# Side-chain edits to a minibinder against 8-oxo-dGTP diphosphatase

The target was 8-oxo-dGTP diphosphatase from Alphaproteobacteria.

Target sequence: MKTVVCVAIVNEDDEILLSQRPPKKHLSGLWEFPGGKVEMGETPENALIREVKEELNIDISQKCIAPLTFSEFDYGDFHLLLLLYICRKWEGNPQSMEKNWLKWVKPNMLRKYAMPPADDALIYSIQDLF

Starting binder sequence: PSREFLRFFKEIAREAKEVNDRMLAMWLNGDPEAVQNQAELRRFIAELAADEGMDRREVRARLRRFRRLAQ

In silico complex, binder last:
């Protein structure tokens, strides 16, 4: 069982940040909401703040994140619990610190980006906010 | 984790997601306590995911309390 946190980072144009591992050729990986695994002894909120700093080099305050929804999925090799937050305010400019492709996407365009099943299940709840 | 635990976890997670979504709707309609209740519910689910040994009757009792907060 893995617990993962992720975040819908929303800019002033109501676009949401997606992240994708870069393909070597024309093959591309799946898009996902930024985030990562919750470590032993770590709160989900602190895990999110740490992971977003590591991946995007932005600073998020716990006061500026809010819980939205969550999903769970059985990938066979492991069972995933995916906890979604929303964030509209941060310090710094999002940068790809792990060589992922980053893209700002309008909520109504989210379904055009191939995502893992657990992430895909979050889209409806995100779209309802706009 | 055992197959029995995964079945139990899926049952609890499905019910908890219904409660979470009601709390989210309450928050969006101006209930300031709903967001804190939602955060506590999510910590509870994460705790269950990390501890297969949690007492199932107590897990269900905690979920019932969250469900009451979402009414």
């Amino acid at each position: 069982m893995k617990t993962v946190v992720c975040v819908a980072i929303v800019n002033e144009d109501d676009e949401i940040l997606l992240s994708q591992r870069p393909p070597k050729k024309h093959l591309s990986g799946l898009w996902e909401f930024p985030g990562g695994k919750v470590e032993m002894g770590e709160t989900p909120e602190n895990a999110l703040i740490r992971e977003v700093k590591e991946e995007l080099n932005i600073d998020i305050s716990q006061k500026c994140i809010a819980p939205l929804t969550f999903s769970e999925f059985d990938y066979g090799d492991f069972h995933l619990l995916l906890l979604l937050y929303i964030c509209r305010k941060w310090e710094g400019n999002p940068q790809s610190m792990e060589k992922n492709w980053l893209k700002w996407v309008k909520p109504n365009m989210l379904r055009k980006y191939a995502m893992p099943p657990a992430d895909d299940a979050l889209i409806y709840s995100i779209q309802d906010l706009f | 984790p055992s197959r029995e635990f995964l079945r139990f976890f899926k049952e609890i997670a499905r019910e908890a997601k219904e409660v979470n979504d009601r709390m989210l709707a309450m928050w969006l309609n101006g209930d300031p306590e709903a967001v804190q209740n939602q955060a506590e519910l999510r910590r509870f689910i994460a705790e269950l995911a990390a501890d297969e040994g949690m007492d199932r009757r107590e897990v269900r009792a905690r979920l019932r309390r969250f469900r009451r907060l979402a009414q």

All structures and binding outcomes described here were computed predictions, not measurements.

## The first helix and its neighbours

Round 1 tested Phe9Ile, at a first-helix position where the binder's ring lay against the target's Met1, Glu72, His79 and Leu81. Predicted affinity fell sharply, and the starting design remained the current lead. Ile9 reached only Met1, suggesting that a short, branched side chain could not span the surface that the ring had covered.

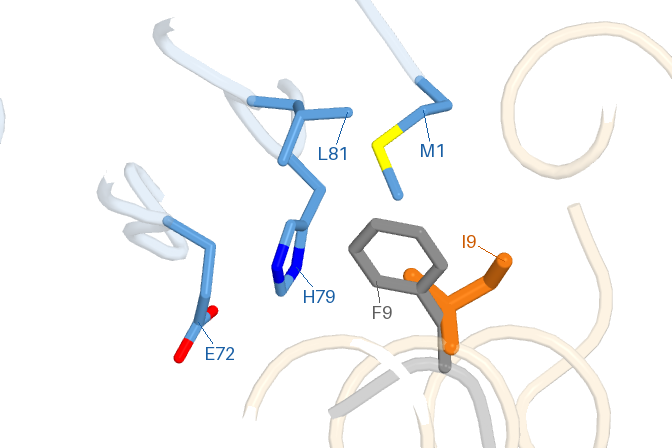
Phe9Ile beside target Met1, Glu72, His79 and Leu81, with the old side chain in gray, the new one in orange and target residues in blue. These views use one predicted model apiece and draw its polar contacts as dashes; a bond that most other predictions lack is treated as absent in the text.

In round 2, Asp21Pro replaced a first-helix residue that only grazed the target's Thr69. The predicted effect was strongly negative, and no reliable bound arrangement emerged. Proline lacks the backbone NH needed for helical hydrogen bonding, so it probably disturbed the helix itself.

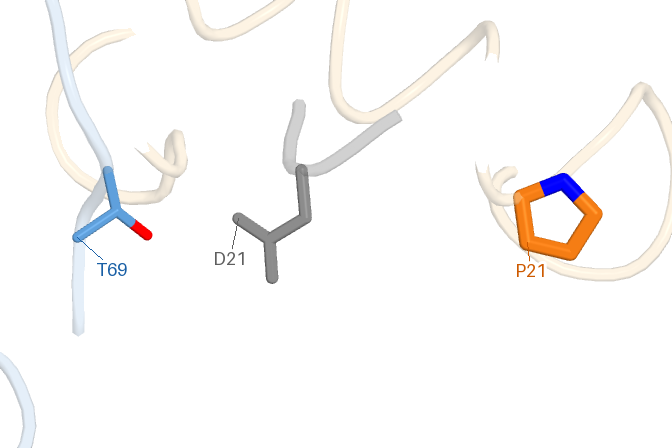
Asp21Pro near target Thr69, with the variant overlaid on the earlier design's pose.

Round 3 made the adjacent edit, Asn20Trp. The asparagine had hydrogen-bonded to the backbone of target Leu68 and rested against Phe70. Predicted affinity dropped steeply, and again the binder could not be placed with confidence. The indole may have been too bulky for a site so close to the target's main chain.

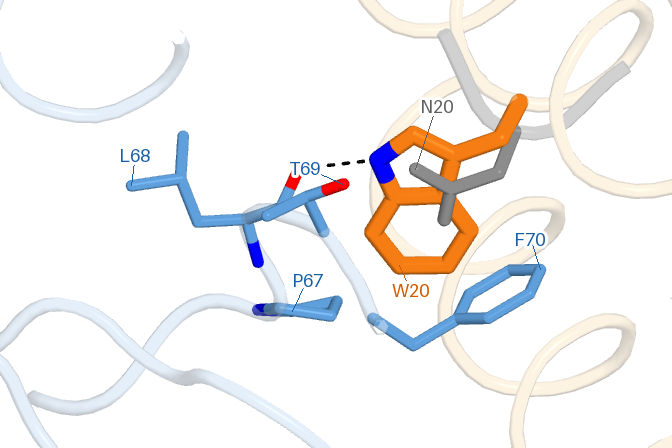
Asn20Trp with target Pro67, Leu68, Thr69 and Phe70.

Round 4 combined Leu6Ile, Lys17Leu and Arg43Gln. On the first helix, Leu6 had touched the target's His79 and Lys17 its Phe70, while Arg43 on the second helix formed a salt bridge with target Glu45. The predicted effect was large and negative. With the docking uncertain and the edits made together, the cause could not be located.

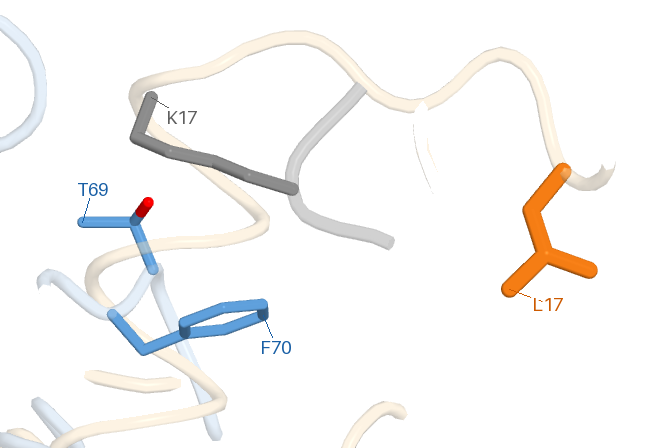
Lys17Leu near target Thr69 and Phe70, with the variant superimposed on the earlier design's pose.

Round 5 introduced Ala13Leu, one helical turn from Phe9, where the alanine had scarcely reached the target's Phe70 and Glu72. Predicted affinity rose, and this variant became the current lead. Leu13 packed against target Glu72 and Leu81, and the binder's Ala16 and Ile45 came into contact with Phe70. The leucine probably filled a gap over the target's strands, burying nonpolar surface while remaining well suited to a helix.

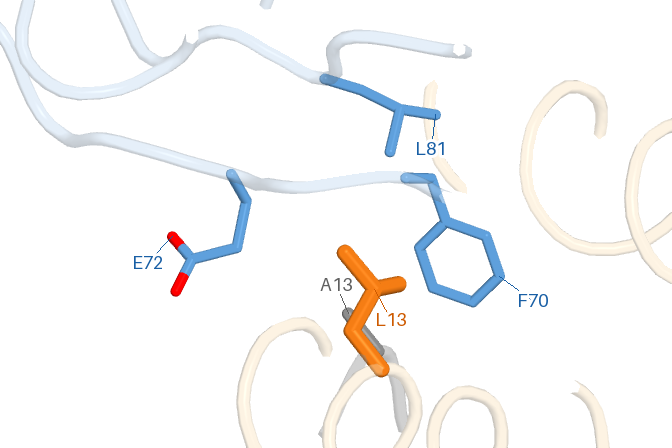
Ala13Leu among target Phe70, Glu72 and Leu81.

Round 6 applied Leu6Trp, Leu13Phe and Lys17Glu to that design. The old residues had contacted, respectively, the target's His79, its Glu72 and Leu81, and its Phe70. Predicted affinity fell substantially, so none was kept. Trp6 added target Met1, Phe13 added Phe70 and Ser71, and Glu17 stayed on Phe70. However, the binder's Phe9 lost His79 and Leu81, and Lys10 lost Glu72. Larger neighbours may have displaced Phe9, although the charge reversal at position 17 could also have contributed.

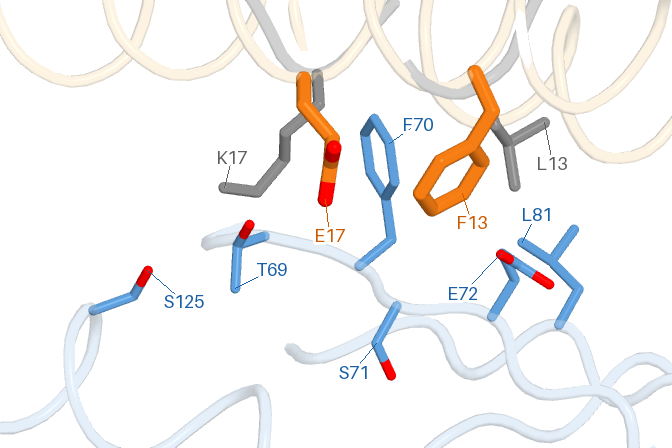
Leu13Phe and Lys17Glu with target Thr69, Phe70, Ser71, Glu72, Leu81 and Ser125.

## The surface around target Pro67

Round 7 paired Asn20His with Ala39Lys. Asn20 had held the backbone of target Leu68 and touched Phe70, whereas Ala39, on the second helix, only brushed Pro67. The predicted effect was strongly negative, and the current lead stood. His20 lay against target Pro67, Leu68 and Phe70 but lacked the backbone hydrogen bond. Lys39 contacted Glu45 and Pro67 and bonded to the backbone of Gln62. Farther away, the binder's Phe9 and Lys10 left His79. These losses may have outweighed the new contacts, but neither edit could be blamed individually.

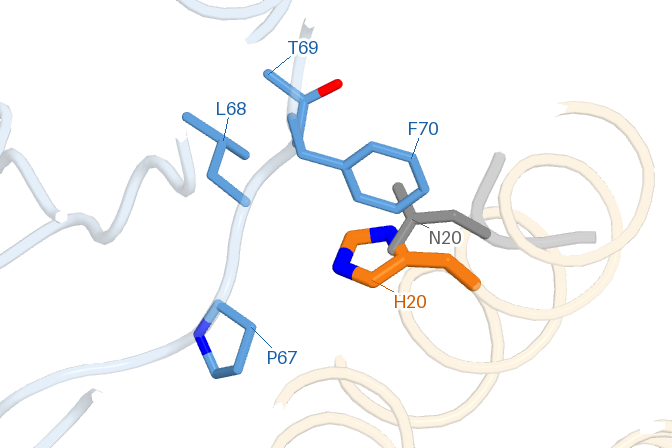
Asn20His beside target Pro67, Leu68, Thr69 and Phe70.

In round 8, Asn20His was combined with Arg42Trp. Asn20 had the same partners as before, while the second helix's Arg42 lay on target Pro67, Leu83 and Tyr85 and hydrogen-bonded to the backbones of Thr69 and Leu84. Predicted affinity increased, and both edits entered the current lead. Trp42 gave up those bonds but spread across Pro67, Leu68, Thr69, Phe70, Leu83, Leu84 and Tyr85. This time His20 bonded to the Leu68 backbone as well as touching Pro67, Leu68 and Phe70. A ring plausibly suited this largely hydrophobic patch better than a partly buried charge, though the gain belonged to the pair.

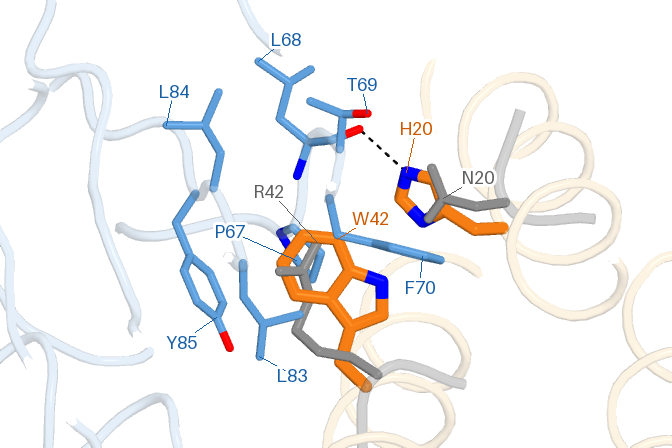
Arg42Trp and Asn20His with target Pro67, Leu68, Thr69, Phe70, Leu83, Leu84 and Tyr85.

Round 9 brought together Gln38Met, Ala39Lys and Trp42Phe on the second helix. Gln38 had rested on target Pro67, Ala39 had skimmed Glu45 and Pro67, and Trp42 had covered the patch just described. The predicted effect was positive, and all three were carried forward. Met38 stayed on Pro67, and Lys39 reached Glu45, Ile65 and Pro67 while bonding to the Gln62 backbone. Phe42 retained Pro67, Thr69, Phe70, Leu83 and Tyr85, and the binder's Ile45 gained Leu83. The smaller ring may have let the helix settle, with methionine offering proline a less polar partner, but the contributions were not separated.

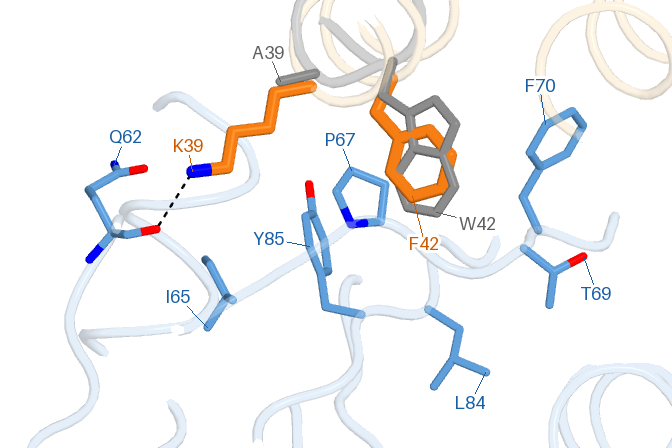
Trp42Phe and Ala39Lys with target Gln62, Ile65, Pro67, Thr69, Phe70, Leu84 and Tyr85.

## The rim of the interface

Round 10 examined Lys10Gln, where the first-helix lysine lay against target Glu72. Predicted affinity was essentially unchanged, and the current lead was retained. Gln10 kept the contact and added a hydrogen bond to Glu72. Such a bond may have gained little over the bonds both groups could make with water.

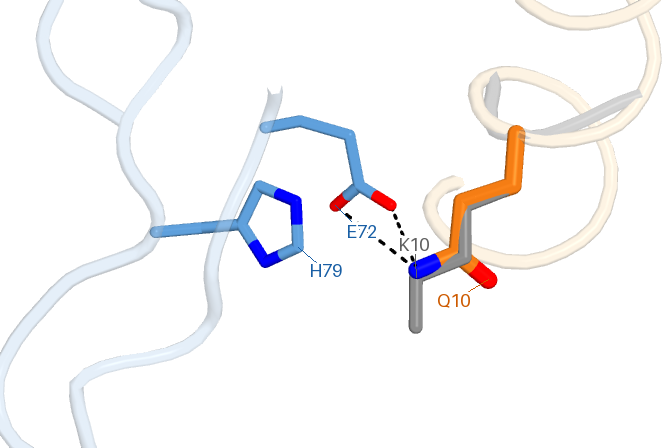
Lys10Gln near target Glu72 and His79.

Round 11 tested Lys10Arg with Lys39Arg. Lys10 had touched target Glu72, and Lys39 had contacted Glu45, Ile65, Pro67 and the Gln62 backbone. The predicted effect was neutral, and both lysines stayed. Arg10 formed a salt bridge with Glu72, while Arg39 remained on Pro67 and bonded to the backbones of Gln62 and Ile65. The cost of shedding water may again have offset the added polar interactions.

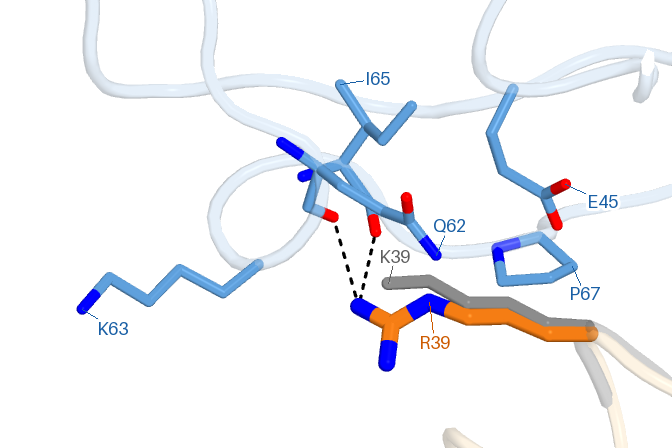
Lys39Arg with target Glu45, Gln62, Lys63, Ile65 and Pro67.

In round 12, Pro1Ile altered the binder's N-terminal residue, which sat against target Met1. Predicted affinity held level, and the edit was not adopted. Ile1 made the same contact, while the binder's Phe5 lost its hold on Met1. A meeting of two chain ends was probably too flexible to be selective.

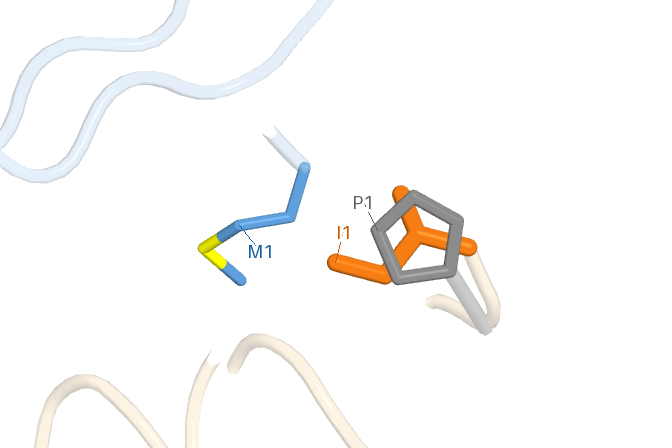
Pro1Ile beside target Met1.

## The faces of both helices

Round 13 made the edit Ile45Glu in the binder's second helix, where isoleucine had packed against target Phe70, Leu81 and Leu83. The predicted effect was negligible, leaving the current lead in place. The new glutamate touched only Phe70, and the binder's Leu13 lost Leu81. Elsewhere, Phe9 regained target His79, His20 regained Phe70, and Lys17 bonded to Thr69. These shifts may have compensated, but the contacts did not clearly explain why a charge was tolerated beside such nonpolar residues.

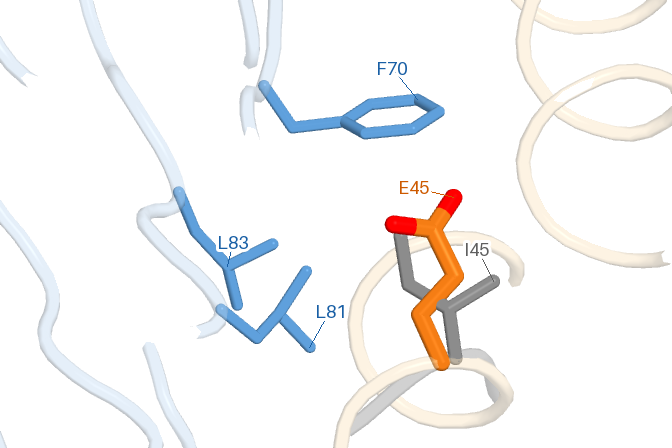
The binder's Ile45Glu with target Phe70, Leu81 and Leu83.

Round 14 combined Leu13Phe, Trp27Phe and Arg43Phe. Leu13 now contacted target Phe70, Glu72 and Leu81, Trp27 touched Ala66, and Arg43 lay against Pro44 and formed its salt bridge with Glu45. Predicted affinity showed no appreciable change, and the edits were set aside. Phe13 added Ser71, Phe27 made no persistent contact, and Phe43 stayed against Pro44 and Glu45. The binder's Lys39 took over the salt bridge, perhaps covering for the arginine. Phenylalanine could evidently fit at position 13 in this setting, making it less likely to be the sole cause of the loss in round 6.

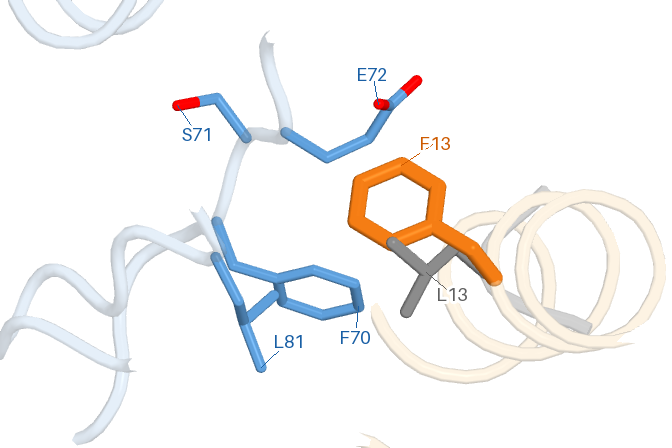
Leu13Phe among target Phe70, Ser71, Glu72 and Leu81.

Round 15 paired Ala16Gly and Leu24Ile on the first helix, where Ala16 had made marginal contact with target Phe70 and Leu24 had rested on Leu68. The predicted effect was again neutral, and neither was kept. Both replacements preserved those relationships, and the binder's Lys17 gained hydrogen bonds to target Thr69 and the Phe70 backbone. Neither site appeared to demand an exact shape.

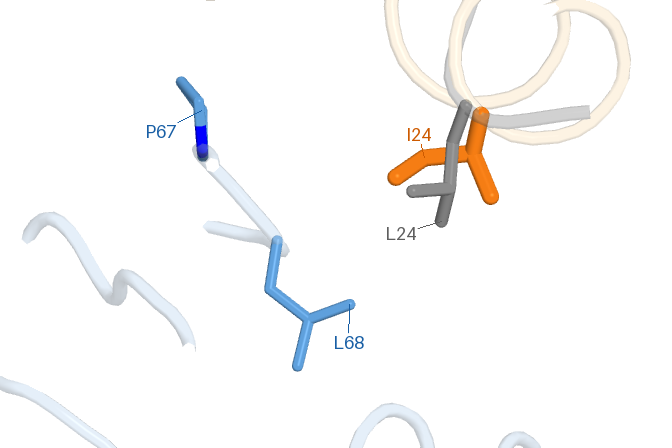
Leu24Ile near target Pro67 and Leu68.

Round 16 restored two starting residues through His20Asn and Lys39Ala. His20 had touched target Pro67 and Leu68 and bonded to the latter's backbone, while Lys39 had reached Glu45, Gln62, Ile65 and Pro67. Predicted affinity stayed about the same, so the current lead was kept. Asn20 preserved the backbone bond and touched Phe70, whereas Ala39 made only glancing contacts. Since both could be reverted together, the predicted gains of rounds 8 and 9 probably rested mainly on positions 38 and 42.

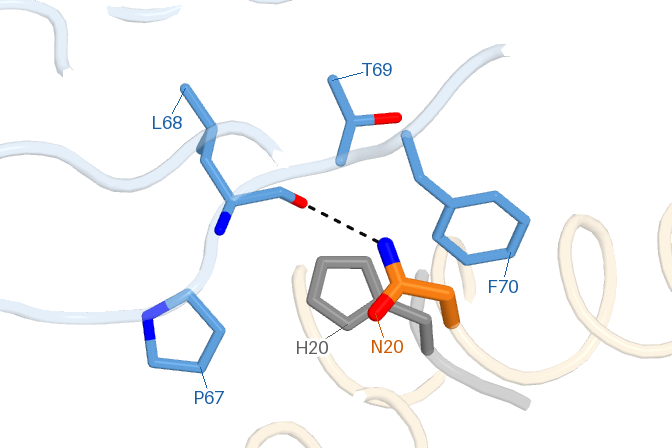
His20Asn with target Pro67, Leu68, Thr69 and Phe70.

Round 17 applied Lys17Val, Met38Phe and Arg43Glu. Lys17 had lain on target Phe70, Met38 on Pro67, and Arg43 on Pro44 and its salt-bridge partner Glu45. Predicted affinity fell markedly, and the variant was discarded. Val17 kept Phe70 and Phe38 added Leu68, but Glu43 placed a negative charge close to target Glu45, even as Lys39 paired with that residue. The binder's His20 shifted from Pro67 and Leu68 to Thr69 and Phe70, and Leu13 lost Leu81. Charge repulsion and crowding by the new ring were both plausible causes.

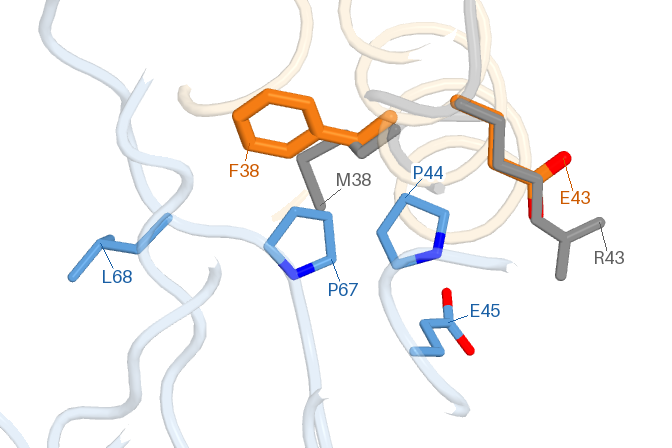
Arg43Glu and Met38Phe with target Pro44, Glu45, Pro67 and Leu68.

## The assembled interface

The best design was that of round 9, which differed from the start by Ala13Leu, Asn20His, Gln38Met, Ala39Lys and Arg42Phe. Its interface was modelled with confidence, and its predicted affinity was far higher than the starting design's.

Final binder sequence: PSREFLRFFKEILREAKEVHDRMLAMWLNGDPEAVQNMKELFRFIAELAADEGMDRREVRARLRRFRRLAQ

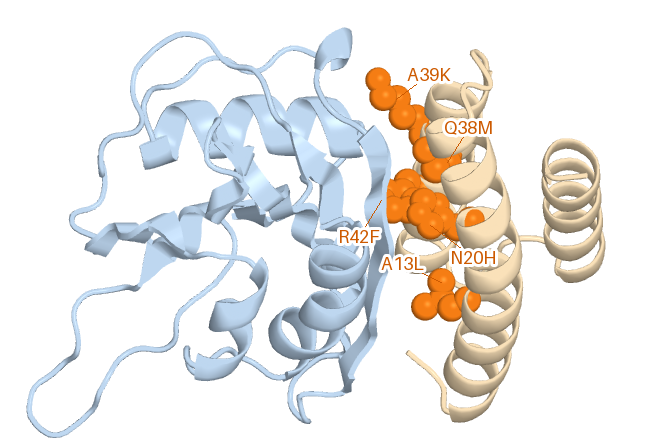
The final complex, with the target in pale blue, the binder in pale orange and side chains that differ from the start as orange spheres.

The predictions favored hydrophobic coverage of the target surface formed by Pro67, Phe70, Leu81, Leu83 and Tyr85. On the binder, this meant phenylalanine rather than isoleucine at position 9 and leucine rather than alanine at 13, the preferences best supported by single edits. It also meant an aromatic ring at 42, with phenylalanine there and methionine at 38 the best combination tried. Position 20 was best served by a modest polar side chain, asparagine or histidine, bonded to the target's Leu68 backbone. Positions 1, 10, 16, 24, 27, 39 and 45 tolerated the replacements tried in the best design, and extra polar contacts at the rim brought no evident predicted benefit.

The predictions argued against proline at binder position 21, tryptophan at 20 and, less certainly, an acidic residue at 43 facing target Glu45. They also tentatively favored keeping Leu6 and Lys17, since every variant that replaced either had much lower predicted affinity, although neither was ever edited alone.